# A helical minibinder for a DUF6948 domain-containing protein

The target, a DUF6948 domain-containing protein from an Alphaproteobacteria bacterium: MNIEDLTIKQARELAALFGATQSSGESLGSHMVGKYVIARCYSAGVHAGEVVKAHNDEVILKNARRLWQWQAKDGVALSGLAQHGLKGGKVDTIVPEIYLTGVCELIPCSAAAKDSIHGA

The starting design, a 93-residue minibinder: QSARELLYELRGKSLSAADAAPLLYRIANFVLDHGNKEEARVLFEIFKRNAGVLPKMARQNLLGYSAQALEQNGEAKRYEAELEREFDAIEAD

In silico complex, binder last:
Amino acid sequence: MNIEDLTIKQARELAALFGATQSSGESLGSHMVGKYVIARCYSAGVHAGEVVKAHNDEVILKNARRLWQWQAKDGVALSGLAQHGLKGGKVDTIVPEIYLTGVCELIPCSAAAKDSIHGA
Amino acid sequence: QSARELLYELRGKSLSAADAAPLLYRIANFVLDHGNKEEARVLFEIFKRNAGVLPKMARQNLLGYSAQALEQNGEAKRYEAELEREFDAIEAD
């Protein structure tokens, strides 16, 4: 049986949740902030843009565009796209910001690949 | 049931609107992560058969994943005309 006052227990629990949110909110994806990336989502498609915030499987990209269809200029798959840029494909208009969930991978782009993808 | 087993179980089947998107997302992500050339072809067959019951956003995403699976297995050129037709069909809607 907990001998603590229920009010003290409630305050401690809120402080723990608040502190955990603040202190443990950083995920490894936060290292991608500021980088131009390719993001693959489980069910939201493939996107390219600059990471504004990343936490677990959630990412906010800015100056982002969706890639419906794409061919890597060299190499294969999304890693070839990220390293070498587009040879061809179908991409959406750039939007100022997008919130993505279910992000499975983030792949930083080379400068040349960014220019190719962003300028497409 | 493994995602590989599911992929081959779905081959040739017409799925309900309720089942199509979740099942296709599962097999598509499996094929992107682990699939071979034949599995990429099977994924595209399942997609084409069920495209008509998918919500537009899911249809767009799953066509893109199917194309990526084919591309990473060296098959995109073989299916280029079919891929173009599927993309055009979505845009016509």

The site combines strands, bearing target R40, C41 and W68 through Q71, with loops that include Y42 through G45 and R66. The binder meets it with helices 2, 4 and 5.

All structures here are computed, and each change in binding is a model's judgment of the predicted interface, not a measurement. Every variant is made from, and compared with, the best design so far, called the incumbent. Mutations always refer to the binder.

## R26E + G64S

R26, on helix 2, grazes target Y42, while G64, on helix 4, has no steady contact. The pair is predicted to improve binding and becomes the incumbent. E26 remains peripheral, but S64 packs against target W68 and hydrogen-bonds to its backbone. A small hydroxyl side chain reaching an available backbone group probably explains the gain, although neither mutation is tested alone.

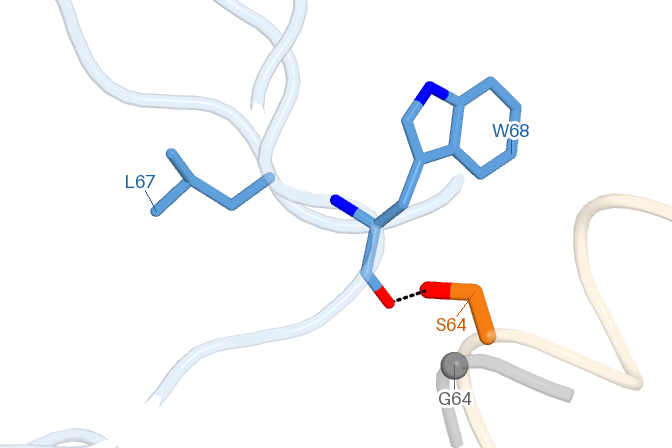
G64S beside target L67 and W68, with the old side chain gray, the new one orange and the target's residues blue. These views use one predicted model apiece and draw its polar contacts as dashes; the description keeps to bonds found in a majority of the models.

## N29D + N61D + Q68N

N29 hydrogen-bonds to target R40 and the Y42 backbone, N61 to target R66 and the S43 backbone, and Q68 rests on target W70. The variant scores far below the incumbent and has no reliable pose. Aspartate might seem suited to the nearby arginines, but it cannot donate hydrogen bonds as asparagine does. That loss, or the shorter reach at 68, may be responsible.

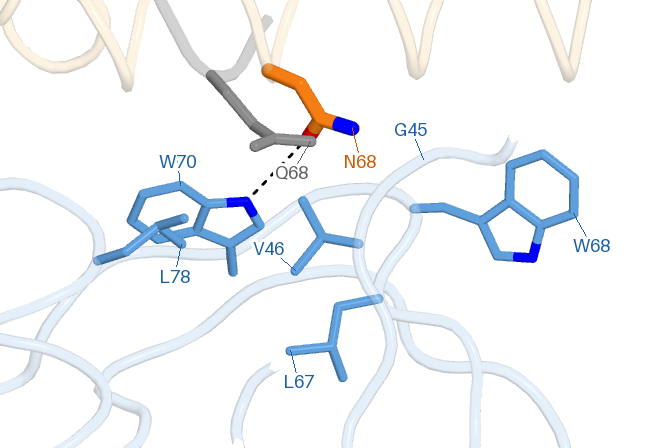
Q68N near target W68, W70 and L78.

## A3P + Y25F + E39D

A3 and E39, on helices 1 and 3, make no lasting contact. Y25 lies against target Y42 and S43 and hydrogen-bonds to the S43 backbone. This combination scores above the incumbent and replaces it. F25 keeps the packing without the hydrogen bond, suggesting that the hydroxyl is dispensable. P3 and D39 stay off the target, and the contacts do not explain the gain.

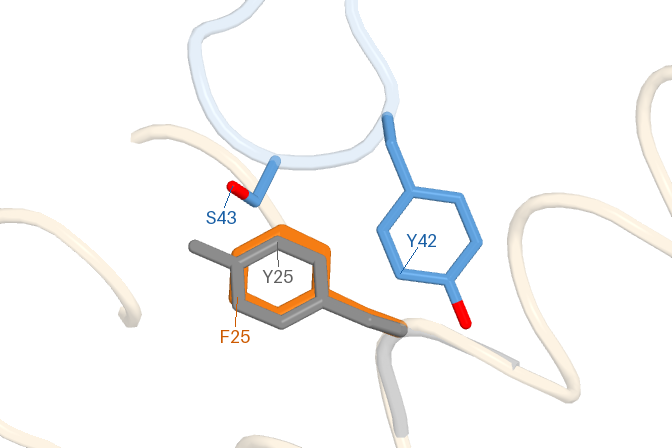
Y25F against target Y42 and S43.

## F25T + N29Q + Y65R

F25 and N29 both lean on target Y42, as does Y65, which also hydrogen-bonds to the backbone of target C41 and G45. The mutations are predicted to impair binding severely, leaving the placement uncertain. Removing two rings and lengthening an amide plausibly dismantles the fit around this loop.

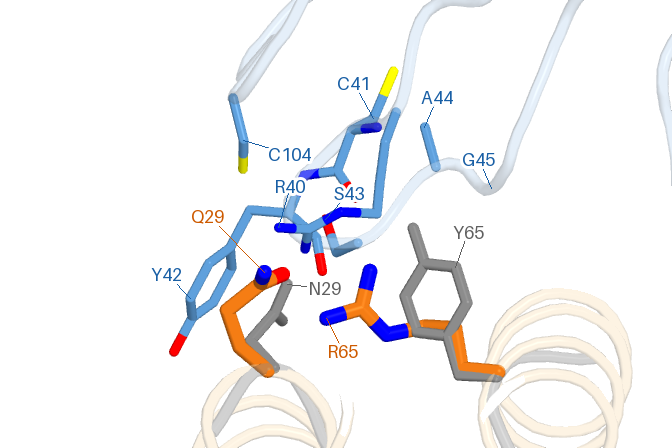
Y65R and N29Q near target R40, Y42 and G45, overlaid on the incumbent's pose.

## S64W + F87E

S64 bonds to the target W68 backbone, and F87, on helix 5, covers target W68, Q69 and K90. The result falls far below the incumbent. W64 packs on those same target residues but loses the backbone bond. E87 forms a salt bridge with K90, while binder E84 loses its own, and binder Y65 and Q72 lose packing on target Y42 and A77. The new contacts apparently fail to repay the disruption.

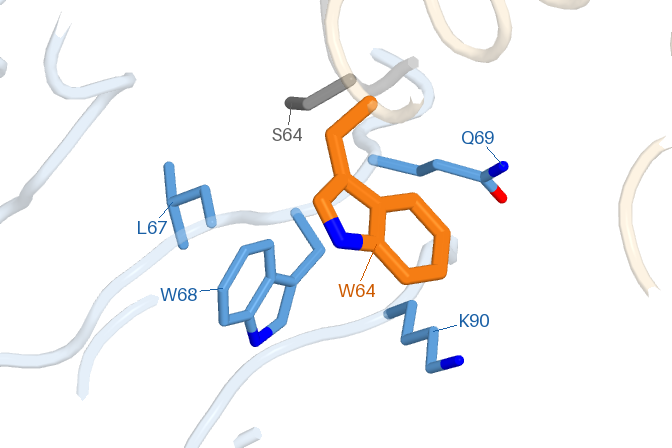
S64W beside target W68, Q69 and K90.

## F25H + E84Q + F87L

F25 packs on target Y42 and S43, E84 pairs with target K90, and F87 lies beside that lysine. Predicted binding is greatly impaired, and the model cannot place the binder with confidence. A more polar ring at 25, a neutralized charge and a smaller side chain at 87 could each contribute.

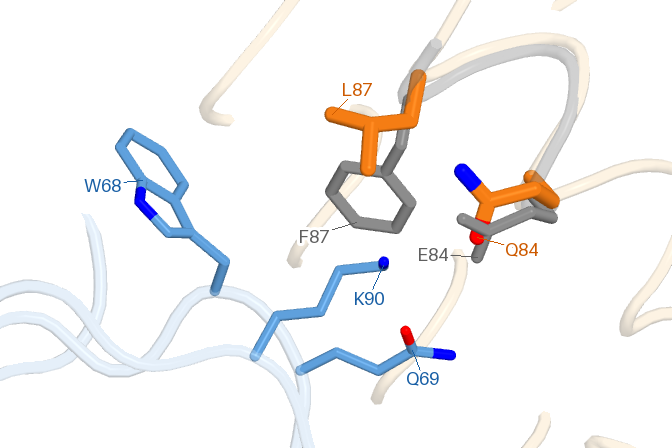
F87L and E84Q near target W68, Q69 and K90, overlaid on the incumbent's pose.

## D33E + Q68I + E71L

D33 forms a salt bridge with target R40. Binder Q68 packs on target W70 and now hydrogen-bonds to it, while binder E71 touches target Q71. The variant scores far lower, without a trustworthy pose. Isoleucine and leucine side chains cannot hydrogen-bond, which may ill suit this strand, though the longer acid at 33 is also a suspect.

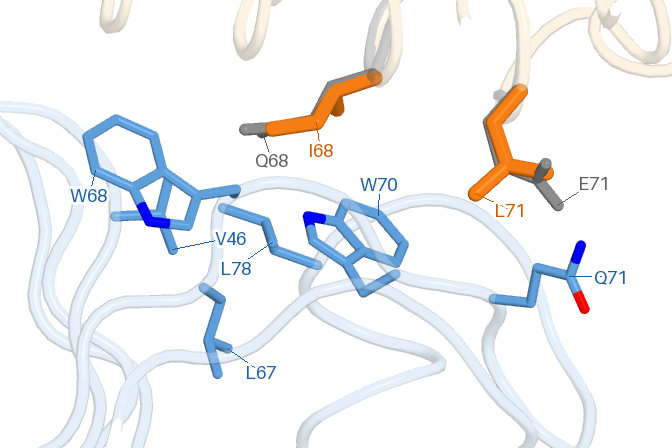
Q68I and E71L near target W70 and Q71, overlaid on the incumbent's pose.

## Q60L + Q68R

These helix 4 glutamines each meet a target tryptophan, Q60 at W68 and Q68 at W70. Replacing both is predicted to impair binding sharply, and no dependable complex emerges. Leucine and arginine can both pack on aromatic rings, so the cost may lie in their shape or in the added charge.

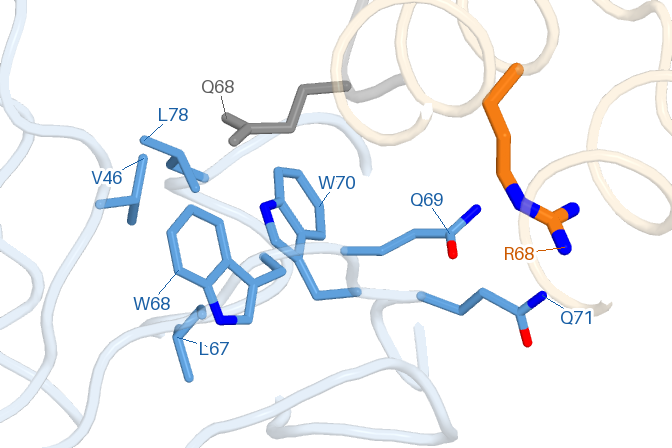
Q68R near target W68, W70 and Q71, overlaid on the incumbent's pose.

## F25Y + S64K + A67T

F25 contacts target Y42 and S43, S64 holds the target W68 backbone, and A67 brushes target Q69. This variant scores well below the incumbent, its pose unresolved. Tyrosine at 25 was accommodated earlier, so crowding by lysine or threonine along helix 4 is the likelier cause.

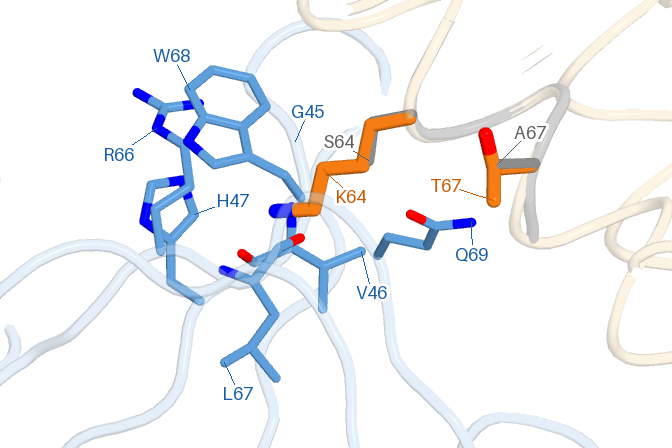
S64K and A67T near target L67, W68 and Q69, overlaid on the incumbent's pose.

## L32E + F87A

L32 only skims target R40, whereas F87 packs on target W68, Q69 and K90. The pair brings a large predicted impairment and no credible pose. Alanine gives up most of the side chain at 87, and glutamate adds an acid beside binder D33. Either might matter.

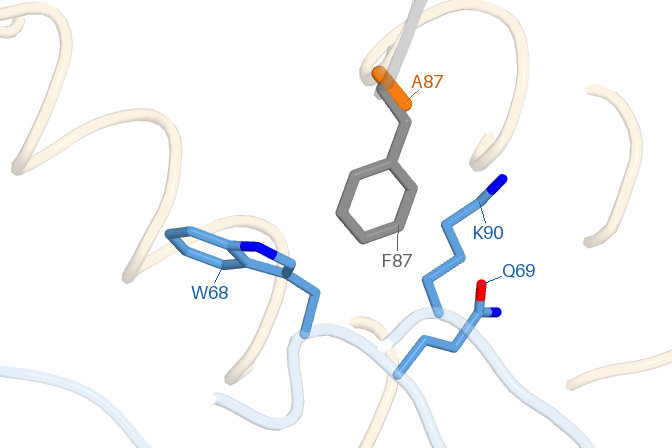
F87A near target W68, Q69 and K90, overlaid on the incumbent's pose.

## N61E + Y65M + Q72N

N61 and Y65 hydrogen-bond to the target backbone between C41 and G45, and Q72 touches target A77. The score lands far below the incumbent's, with the binder's position in doubt. Neither the glutamate nor the methionine side chain can donate a hydrogen bond, so the hold on this stretch probably suffers.

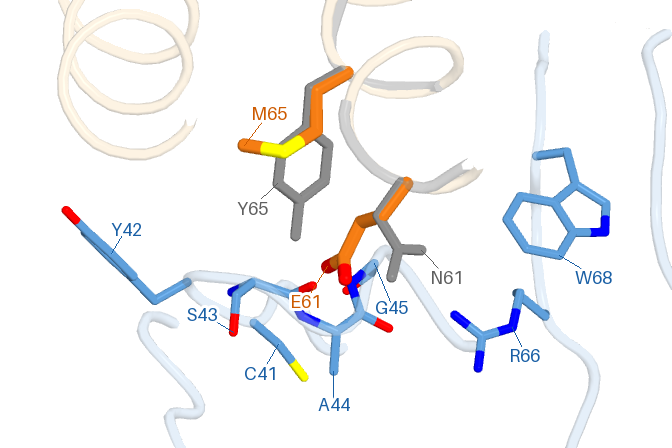
N61E and Y65M near target C41, S43, G45 and R66, overlaid on the incumbent's pose.

## A67G + Q68K + F87V

A67 lightly touches target Q69, Q68 bonds to target W70, and F87 rests on target W68, Q69 and K90. Together the mutations are predicted to impair binding heavily, and the pose is unreliable. Glycine may loosen helix 4, lysine removes the amide, and valine has little reach, but these effects cannot be separated.

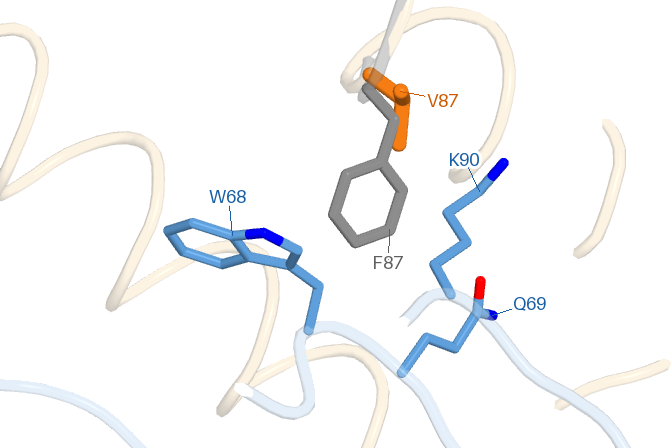
F87V near target W68, Q69 and K90, overlaid on the incumbent's pose.

## F25H + L83S

F25 sits against target Y42 and S43, while L83, on helix 5, scarcely reaches target Q69. The variant scores far below the incumbent and lacks a convincing pose. This second loss involving histidine hints that position 25 prefers a less polar ring, although serine could also weaken the binder's own packing.

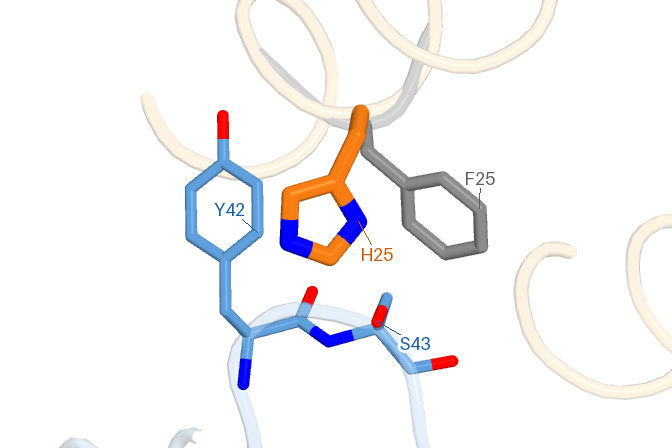
F25H near target Y42 and S43, overlaid on the incumbent's pose.

## M57Q + E71D + F87M

M57, on helix 4, has no steady contact, E71 packs on target Q71, and F87 spans target W68, Q69 and K90. The set is predicted to improve binding and becomes the incumbent. D71 hydrogen-bonds to target Q71, binder A67 settles onto target Q69, and binder Q68 bonds to the target W70 backbone. Q57 stays clear, and M87 merely grazes K90.

The binder's E84 salt bridge, Q72 contact and Y65 packing on target Y42 all disappear. A closer fit of helix 4 along the strand seems to outweigh these losses, though no single mutation can be credited. Phenylalanine at 87 is evidently not essential.

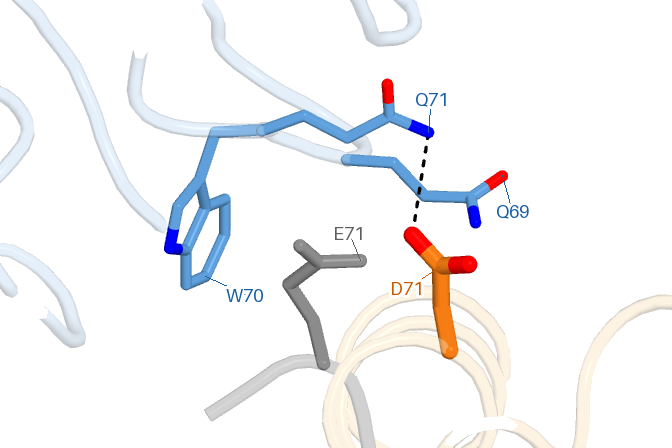
E71D beside target Q69, W70 and Q71.

## Q60I + Y65N + D71N

Q60 packs on target W68, Y65 bonds to the backbone of target C41 and G45, and D71 bonds to target Q71. The variant scores far below the incumbent, with no assured pose. Asparagine at 65 is probably too short to stand in for tyrosine, and the β-branched isoleucine or the lost charge at 71 may add to the cost.

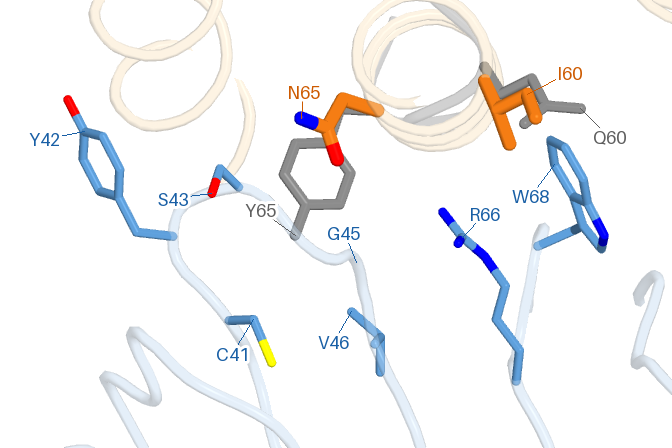
Y65N and Q60I near target C41, G45 and W68.

## F25M + E26S

F25 packs on target Y42 and S43, and E26 only just reaches Y42. The pair is predicted to impair binding substantially, leaving the pose unsettled. With E26 so peripheral, loss of the flat ring is the more plausible cause, though it is not isolated.

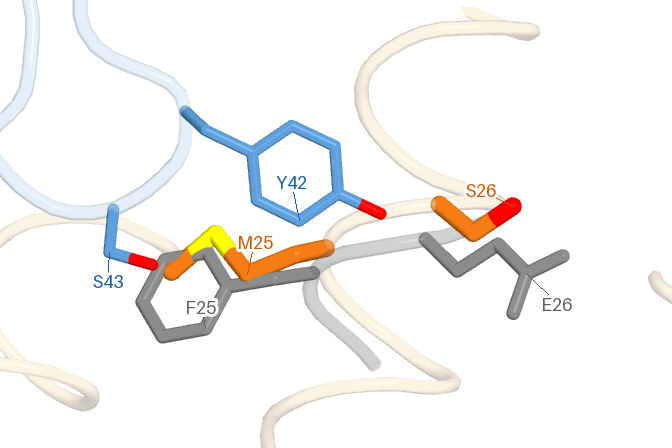
F25M and E26S near target Y42 and S43.

## What the target wants

The best design carries A3P + Y25F + R26E + E39D + M57Q + G64S + E71D + F87M. It scores far above the start, with a confidently predicted interface.

Its sequence: QSPRELLYELRGKSLSAADAAPLLFEIANFVLDHGNKEDARVLFEIFKRNAGVLPKQARQNLLSYSAQALDQNGEAKRYEAELEREMDAIEAD

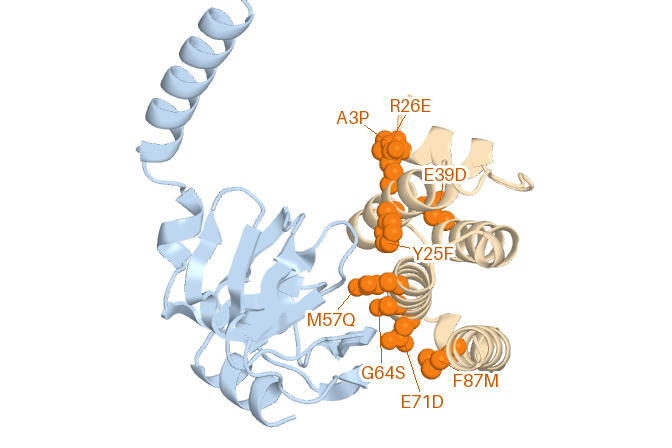
The final complex, with the target pale blue, the binder pale orange and side chains that differ from the start as orange spheres.

The predictions favor hydrogen bonds to the target's backbone, supported by packing. Around the target's C41 to G45 stretch, that means asparagines at binder positions 29 and 61 and tyrosine at 65, with phenylalanine at 25 against target Y42 and S43. Binder D33 pairs with target R40, despite lying near the like charge of target E105.

Along the target's W68 to Q71 strand, the favored binder residues are glutamines at 60 and 68 against the tryptophans, a small serine at 64, alanine at 67 and aspartate at 71. Close packing by helix 5 appears optional.

The predictions disfavor variants with bulk at 64, acids at 29 or 61, histidine or a nonaromatic residue at 25, or replacements for Q60, Y65 or Q68. Because mutations always come in groups, these preferences are inferences about each position.